How does a small helical protein grip a surface that mixes greasy side chains with positive charges? It has to cover leucines, methionines and aromatic rings while leaving nearby lysines and arginines either wet or paired. Our target is a cellular retinoic acid-binding protein 1-like protein from Enteropneusta, possibly a single domain of it.

Target sequence: MPNFAGTWMHVKSENFSEYLKANGLNFLLASMMSKASPTLEIHQTGDEFVIRTITTMKTREQQFTVGQAFEEVHWSGGTKQSIAIFEGDKLVIKSVVDPENNPVIERELIGEDETELMMTLRKGDVVAKRYFKKRD

The binder is a 74-residue miniprotein with three helices and a tail.

Starting sequence: MSKLEKELFKEFEKLAPYFKDNPKLLSALYEEKEEAYKNGNIKKFLKAVKELKEEIKELKKKKKDDDFDFGFID

Structure prediction before any mutation:
């Protein structure tokens, strides 16, 4: 099982504004938010995860066990059930209900020393990437 | 100042205060305004300003707005 634990600093994003717009954000807000450079703190014990996304404004926390449904809060205020699974070495988070019409978030370690984390964010045909480097 | 620019000034003044407690987002908002002027996209920008203003007003009416976050969507 890949070890995602650590503190990860944002390096760059690709197509993230388009991903946000595909999820229904106003294009001005999507452009504004696409300029954020968050820090990820990931705690992993076996198949149990805590992922914190840290910005200067707020820390968001996501807690789950692989294979078990968990509740997520949508940025616009709604809730939904999601599930995390491994597809090979990728940690994939998708909606329990109607996954084809909801976002899919993938995380994988890349680089020779596994010191880089790549997120792939999918909504319909729109694909975005976000790259992080391990602190230290 | 053109009629379009006067309307943008009014609508922007109504939108900007919603971001007063988010310096990074407020700075990004002013950057988008400057880009709109540079690129001649004032009409499109004005439309987006009006739409975002109304969207924020609707979101602030909901009881769970303490869970609402303009910061980051992963």

All structures and binding outcomes here come from a prediction model, not from experiment. Each variant is made from the baseline, the best design so far, and compared with it. Swapped residues always belong to the binder, and target residues are labelled as such.

We begin in helix 3 with glycine in place of Ala48, which rests on target Phe27 and makes a backbone hydrogen bond to target Asn26. For this variant, the predicted strength of binding grows, and it becomes the baseline. Gly48 only grazes target Asn26, Phe27 and Leu28. Contacts do not explain the gain, though losing a methyl group may relieve crowding.

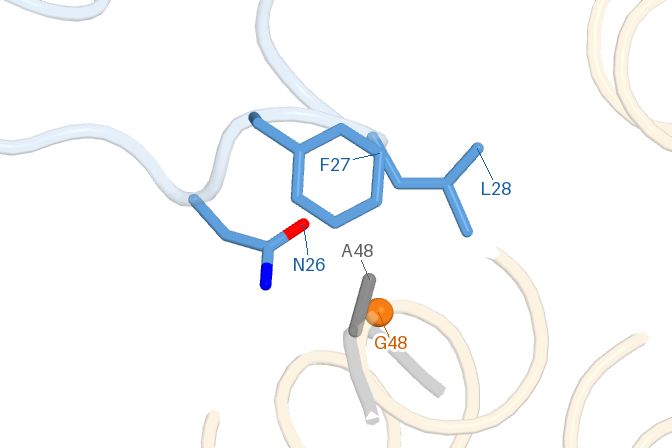
Glycine in place of Ala48 beside target Asn26, Phe27 and Leu28, with old side chains gray, new ones orange and target residues blue. Throughout, dashed lines are the polar contacts of just the one model drawn; the text counts only contacts that most of the models share.

Now put tyrosines in place of Phe70 and Phe72 in the tail. The former lies against target Leu29, Met33 and Trp75, the latter against target Arg60. This variant is expected to bind about as tightly as the baseline, which stands. Both rings keep their partners, so the hydroxyls seem merely tolerated.

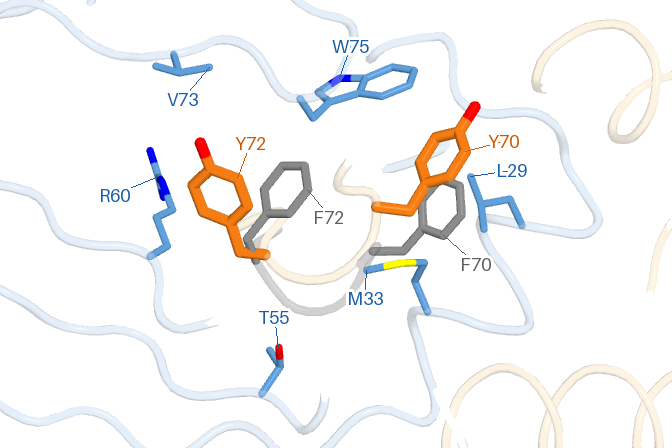
Tyrosines in place of Phe70 and Phe72, with target Leu29, Met33, Arg60 and Trp75.

Next come glycine in place of Lys24, which brushes target Lys35 and Ser37, and histidine in place of Lys44, which leans on target Phe27. Put simply, the modelled binder sticks more tightly, and both swaps carry forward. His44 keeps its partner, Gly24 skims target Thr56 and Met57, and binder Asn22 gains a hydrogen bond to that methionine's backbone. Removing positive charge near a basic surface may help, but neither swap is tested separately.

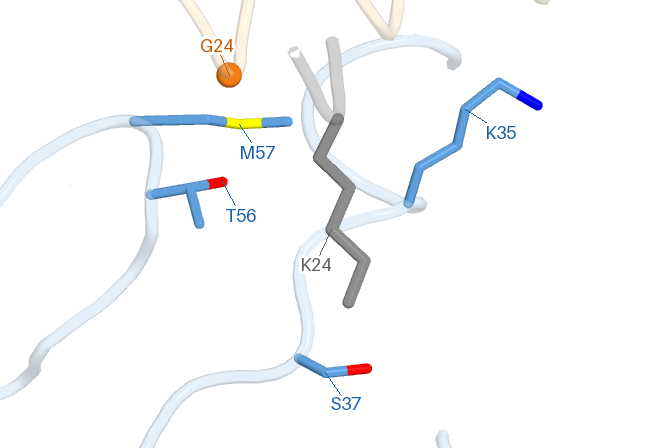
Glycine in place of Lys24, with target Lys35, Ser37, Thr56 and Met57.

Consider aspartate in place of Glu35, which forms a salt bridge with target Lys35, and tyrosine in place of Val49, which just reaches target Leu28. Predicted binding weakens sharply, so the baseline stays. Tyr49 settles against the leucine, but Asp35 has no steady partner, and binder Glu32 loses packing against target Ser31 and Lys35. The shorter acid may lack reach, or the ring may crowd the helices.

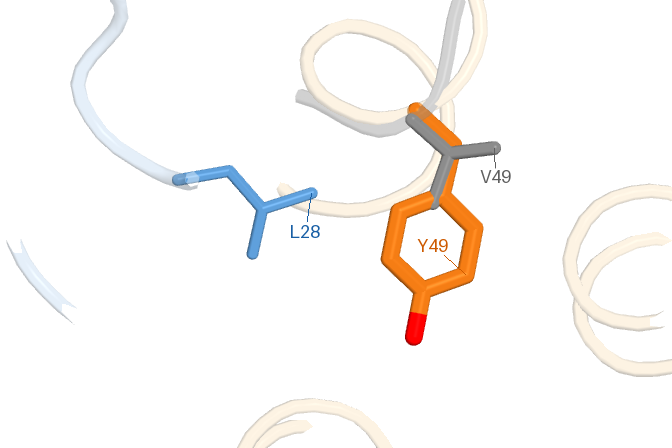
Tyrosine in place of Val49, beside target Leu28.

Take leucine in place of Ala28, serine in place of Glu35, phenylalanine in place of His44 and glutamate in place of Phe72. The old residues meet, respectively, target Met32, Lys35, Phe27, and Arg60 with Trp75. This variant may well bind far less tightly, the model suggests, and is dropped. Leu28 extends to target Lys35, Phe44 keeps its partner, and Glu72 adds a salt bridge to target Lys58. However, Ser35 loses contact, and binder Glu31 and Glu32 stop packing on target Lys35, so disruption around that lysine is a plausible cause.

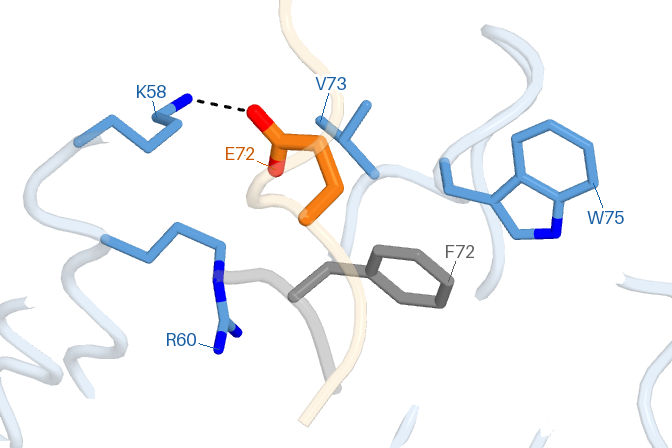
Glutamate in place of Phe72, with target Lys58, Arg60 and Trp75, the old binder overlaid on the new pose.

In the tail, try glutamate in place of Asp67, which has no steady partner, and valine in place of Asp69, which grazes target Lys58, Val73 and Trp75. The modelled binder sticks much as before, and the baseline holds. Val69 finds target Met33, and Glu67 skirts target Trp75 and Gly77. Neighbouring tail residues exchange partners, so gains and losses may cancel.

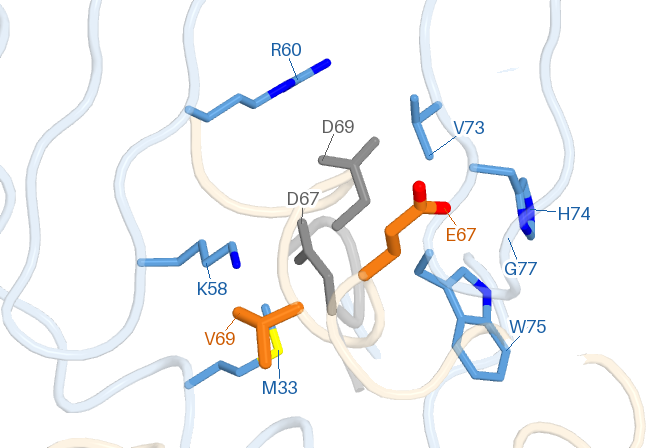
Valine in place of Asp69 and glutamate in place of Asp67, with target Met33, Lys58, Trp75 and Gly77.

Then comes tyrosine in place of the unengaged Asp67, with glutamine in place of Phe72, which lies on target Arg60 and Trp75. The computed strength of binding persists, and neither swap is kept. Tyr67 stays unengaged, while Gln72 packs on target Val73 and hydrogen-bonds to its backbone. Position 72 apparently does not require a ring.

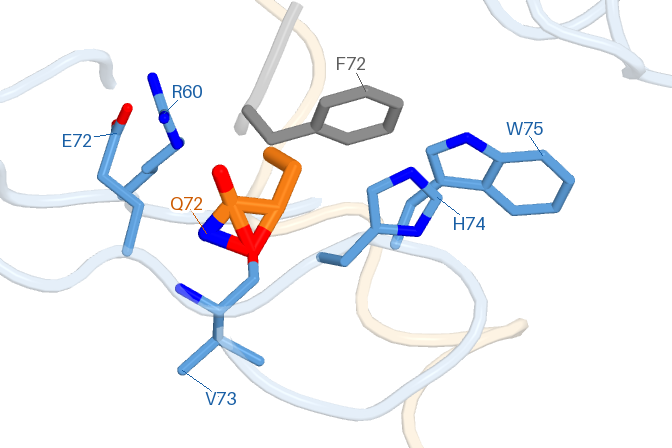
Glutamine in place of Phe72, with target Arg60, Val73 and Trp75.

In helix 2, we put tyrosine in place of Leu29 and aspartate in place of Glu31, which rest on target Met32 and Lys35 respectively. This variant is predicted to bind much less tightly and is set aside. Asp31 forms a salt bridge with the lysine, but Tyr29 only brushes target Leu28, binder Phe19 leaves target Met32, and binder Asn22 leaves target Met57. The bulky ring may pry this patch apart.

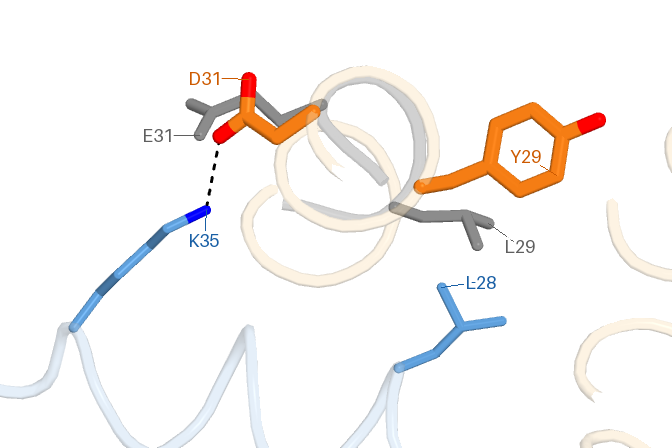
Aspartate in place of Glu31 and tyrosine in place of Leu29, with target Leu28 and Lys35, the old binder overlaid on the new pose.

Now take tyrosine in place of Phe19, which touches target Met32, and histidine in place of Leu59, which touches target Ser76. In the model, the binder sticks less tightly, so the baseline remains. Tyr19 keeps the methionine, but His59 has no lasting contact, and binder Leu52 and Phe70 lose target Leu28 and Leu29 respectively. Added polarity may loosen the greasy packing.

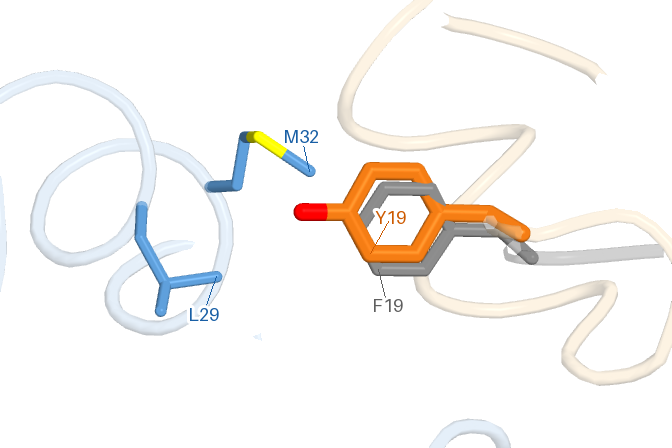
Tyrosine in place of Phe19, with target Leu29 and Met32.

The next variant has tyrosine in place of Phe45, arginines in place of Glu51 and Glu55, and glutamate in place of Asp67. Phe45 sits on target Leu28, both old glutamates graze target Asn26, and Asp67 is free. Predicted binding strength shrinks, and we discard it. Tyr45 adds target Phe27, while the arginines make only glancing contacts and Glu67 stays free. Extra positive charge may suit this site poorly.

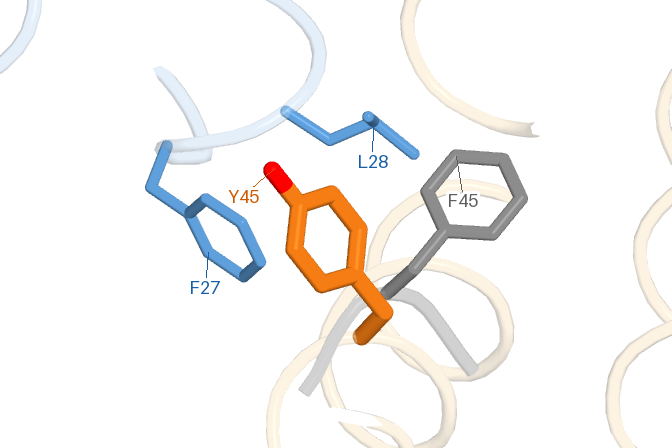
Tyrosine in place of Phe45, with target Phe27 and Leu28.

What about alanine in place of Leu29, a partner of target Met32, and aspartate in place of Glu55, which skims target Gly24, Asn26 and Trp75? This variant is expected to bind less tightly than the baseline and is not kept. Ala29 still meets the methionine, and Asp55 brushes only the asparagine. Contacts change little, but alanine presumably fills the space less well.

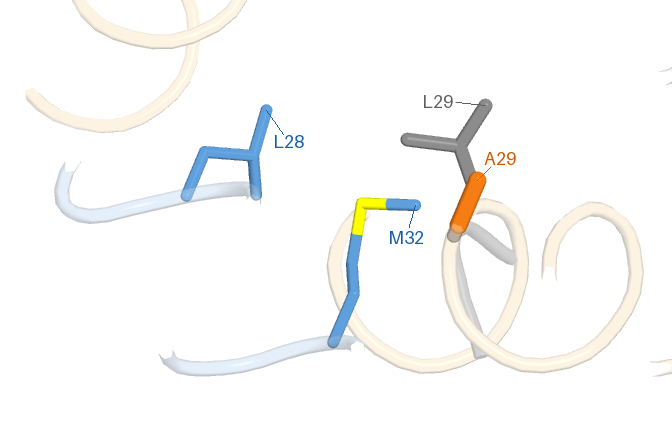
Alanine in place of Leu29, with target Leu28 and Met32.

Now put glutamine in place of Glu55, glutamate in place of Phe72, and leucines in place of Ile73 and Asp74. Glu55 is loosely engaged, Phe72 rests on target Arg60 and Trp75, Ile73 touches target Phe16, Tyr19 and Leu20, and Asp74 forms salt bridges with target Arg60 and Arg107. The modelled binder sticks more tightly and becomes the baseline.

Gln55 hydrogen-bonds to the backbone of target Gly24 and Asn26. Glu72 pairs with target Arg60 and Lys80, Leu73 meets target Leu20, Asn23, Leu25 and Trp75, and Leu74 meets target Phe16, Met33 and Thr55. Moving the acid along the tail seems to preserve charge pairing while freeing its tip for greasy contacts, though no single swap can take the credit.

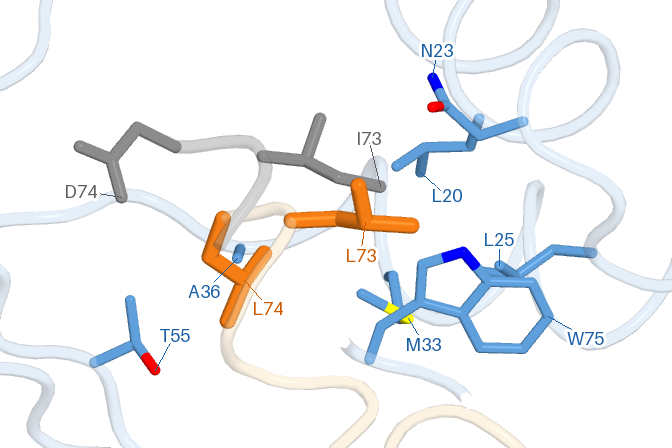
Leucines in place of Ile73 and Asp74, with target Leu20, Leu25, Met33, Thr55 and Trp75.

Try methionine in place of Gln55, the partner of target Gly24, Leu25 and Asn26. The predicted strength of binding is about unchanged, and glutamine stays. Met55 lies against target Leu25 and Trp75, so nonpolar packing can apparently stand in for the hydrogen bonds.

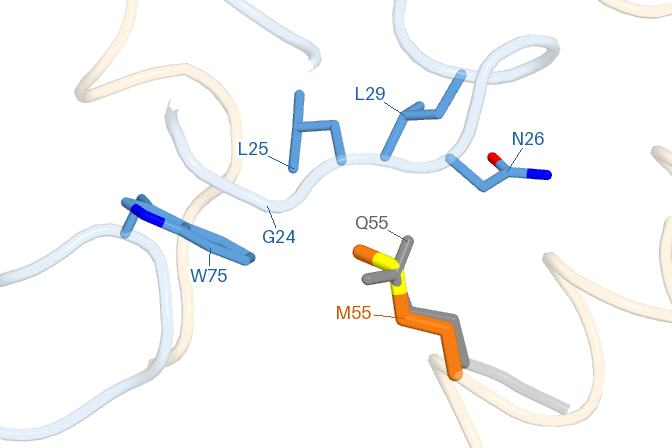
Methionine in place of Gln55, with target Gly24, Leu25, Asn26 and Trp75.

Next are tryptophan in place of Phe19, alanine in place of Asn22, glutamate in place of Leu25 and arginine in place of Glu72. The first three old residues together hold target Met32 and Met57, while Glu72 pairs with target Arg60 and Lys80. This variant is computed to bind far less tightly and is rejected. Trp19 adds target Leu29, but Ala22 and Glu25 abandon target Met57, Arg72 forfeits the salt bridges, and the helix 2 glutamates lose contacts with target Lys35. Charging a greasy position and reversing a paired charge could each be costly.

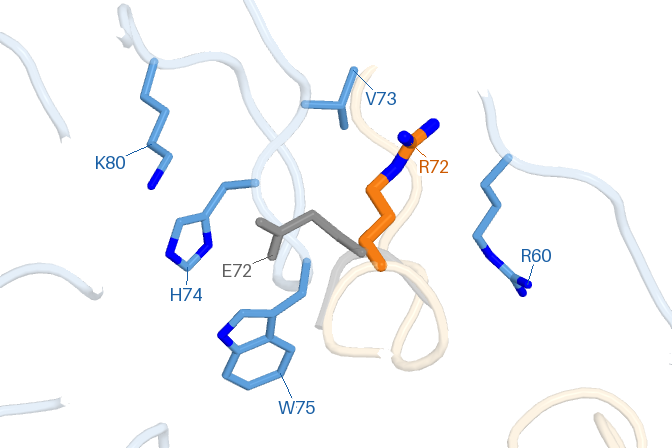
Arginine in place of Glu72, with target Arg60, Val73, Trp75 and Lys80.

Consider aspartate in place of Leu59, which now rests on target Trp75 and Ser76. The binder is predicted to stick less tightly, so leucine stays. Asp59 has no steady partner, and binder Gln55 loses its hydrogen bonds. A short acid probably prefers water to the tryptophan ring.

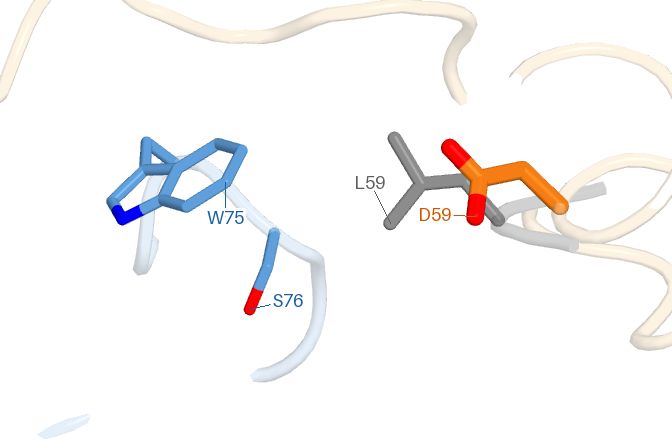
Aspartate in place of Leu59, with target Trp75 and Ser76.

At the same spot, put isoleucine in place of Leu59. Computed binding strength shrinks, leaving the baseline unchanged. Ile59 keeps both partners, yet binder Asp69 loses its bonds to target Lys58 and Trp75, and binder Glu72 loses its backbone hydrogen bond to target Arg60. Branching nearer the backbone may nudge the tail, suggesting that shape matters as well as greasiness.

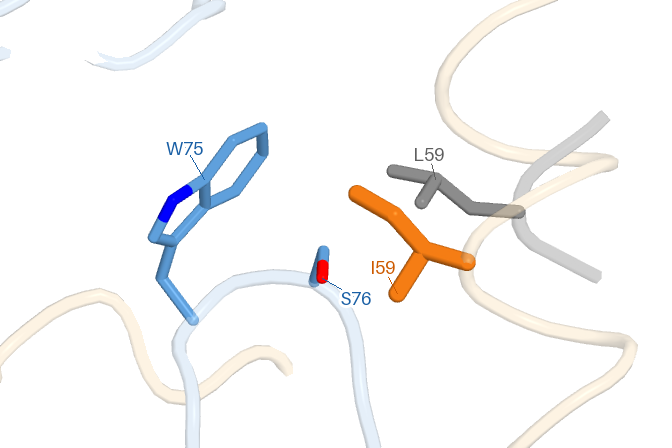
Isoleucine in place of Leu59, with target Trp75 and Ser76.

Take isoleucines in place of Gly24 and Gln55, aspartate in place of Glu31 and methionine in place of Glu72. Gly24 skims target Thr56 and Met57, Gln55 bonds to the target backbone, Glu31 pairs with target Lys35, and Glu72 with target Arg60 and Lys80. This variant is expected to bind much less tightly and is dropped. Ile55 and Met72 retain packing without the polar bonds, Asp31 hardly reaches the lysine, and Ile24 makes only light contact while binder Leu25 leaves target Met57. These losses probably add up.

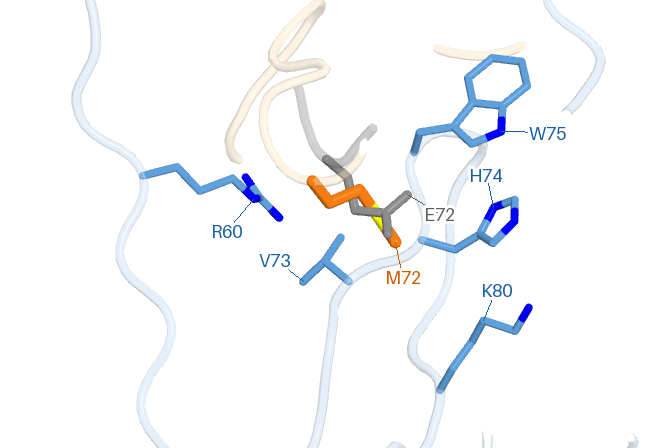
Methionine in place of Glu72, with target Arg60, Val73, His74, Trp75 and Lys80.

The best design therefore carries Gly24, His44, Gly48, Gln55, Glu72, Leu73 and Leu74. It is predicted to bind far better than the start, with a confidently modelled interface.

Final sequence: MSKLEKELFKEFEKLAPYFKDNPGLLSALYEEKEEAYKNGNIKHFLKGVKELKEQIKELKKKKKDDDFDFGELL

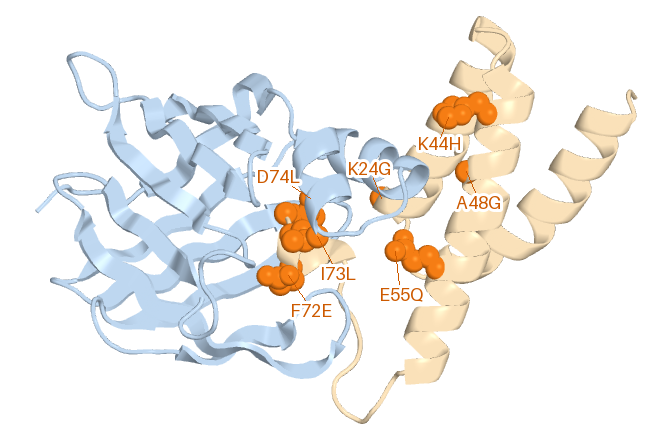
The final complex, with the target pale blue, the binder pale orange and side chains that differ from the start as orange spheres.

What does this target want? The predictions favor a closely fitted nonpolar centre, with binder Phe19, Leu25, Ala28 and Leu29 around target Met32, and binder Phe45 and Leu52 against target Leu28. They favor glycine at binder position 48, leucine at 59 beside target Trp75, and glutamine or methionine at 55. In the tail, they favor an aromatic ring at 70 and, as a set, glutamate at 72 facing target Arg60 and Lys80 with leucines at 73 and 74.

At the rim, the predictions favor binder Asn22 against target Met57 and full-length glutamates at 31, 32 and 35 around target Lys35. They argue against shortening the acids at 31 and 35, resizing Leu29 or adding positive charge, although that evidence comes from combined swaps. The most direct warning is at binder position 59, where even leucine's isomer weakens predicted binding.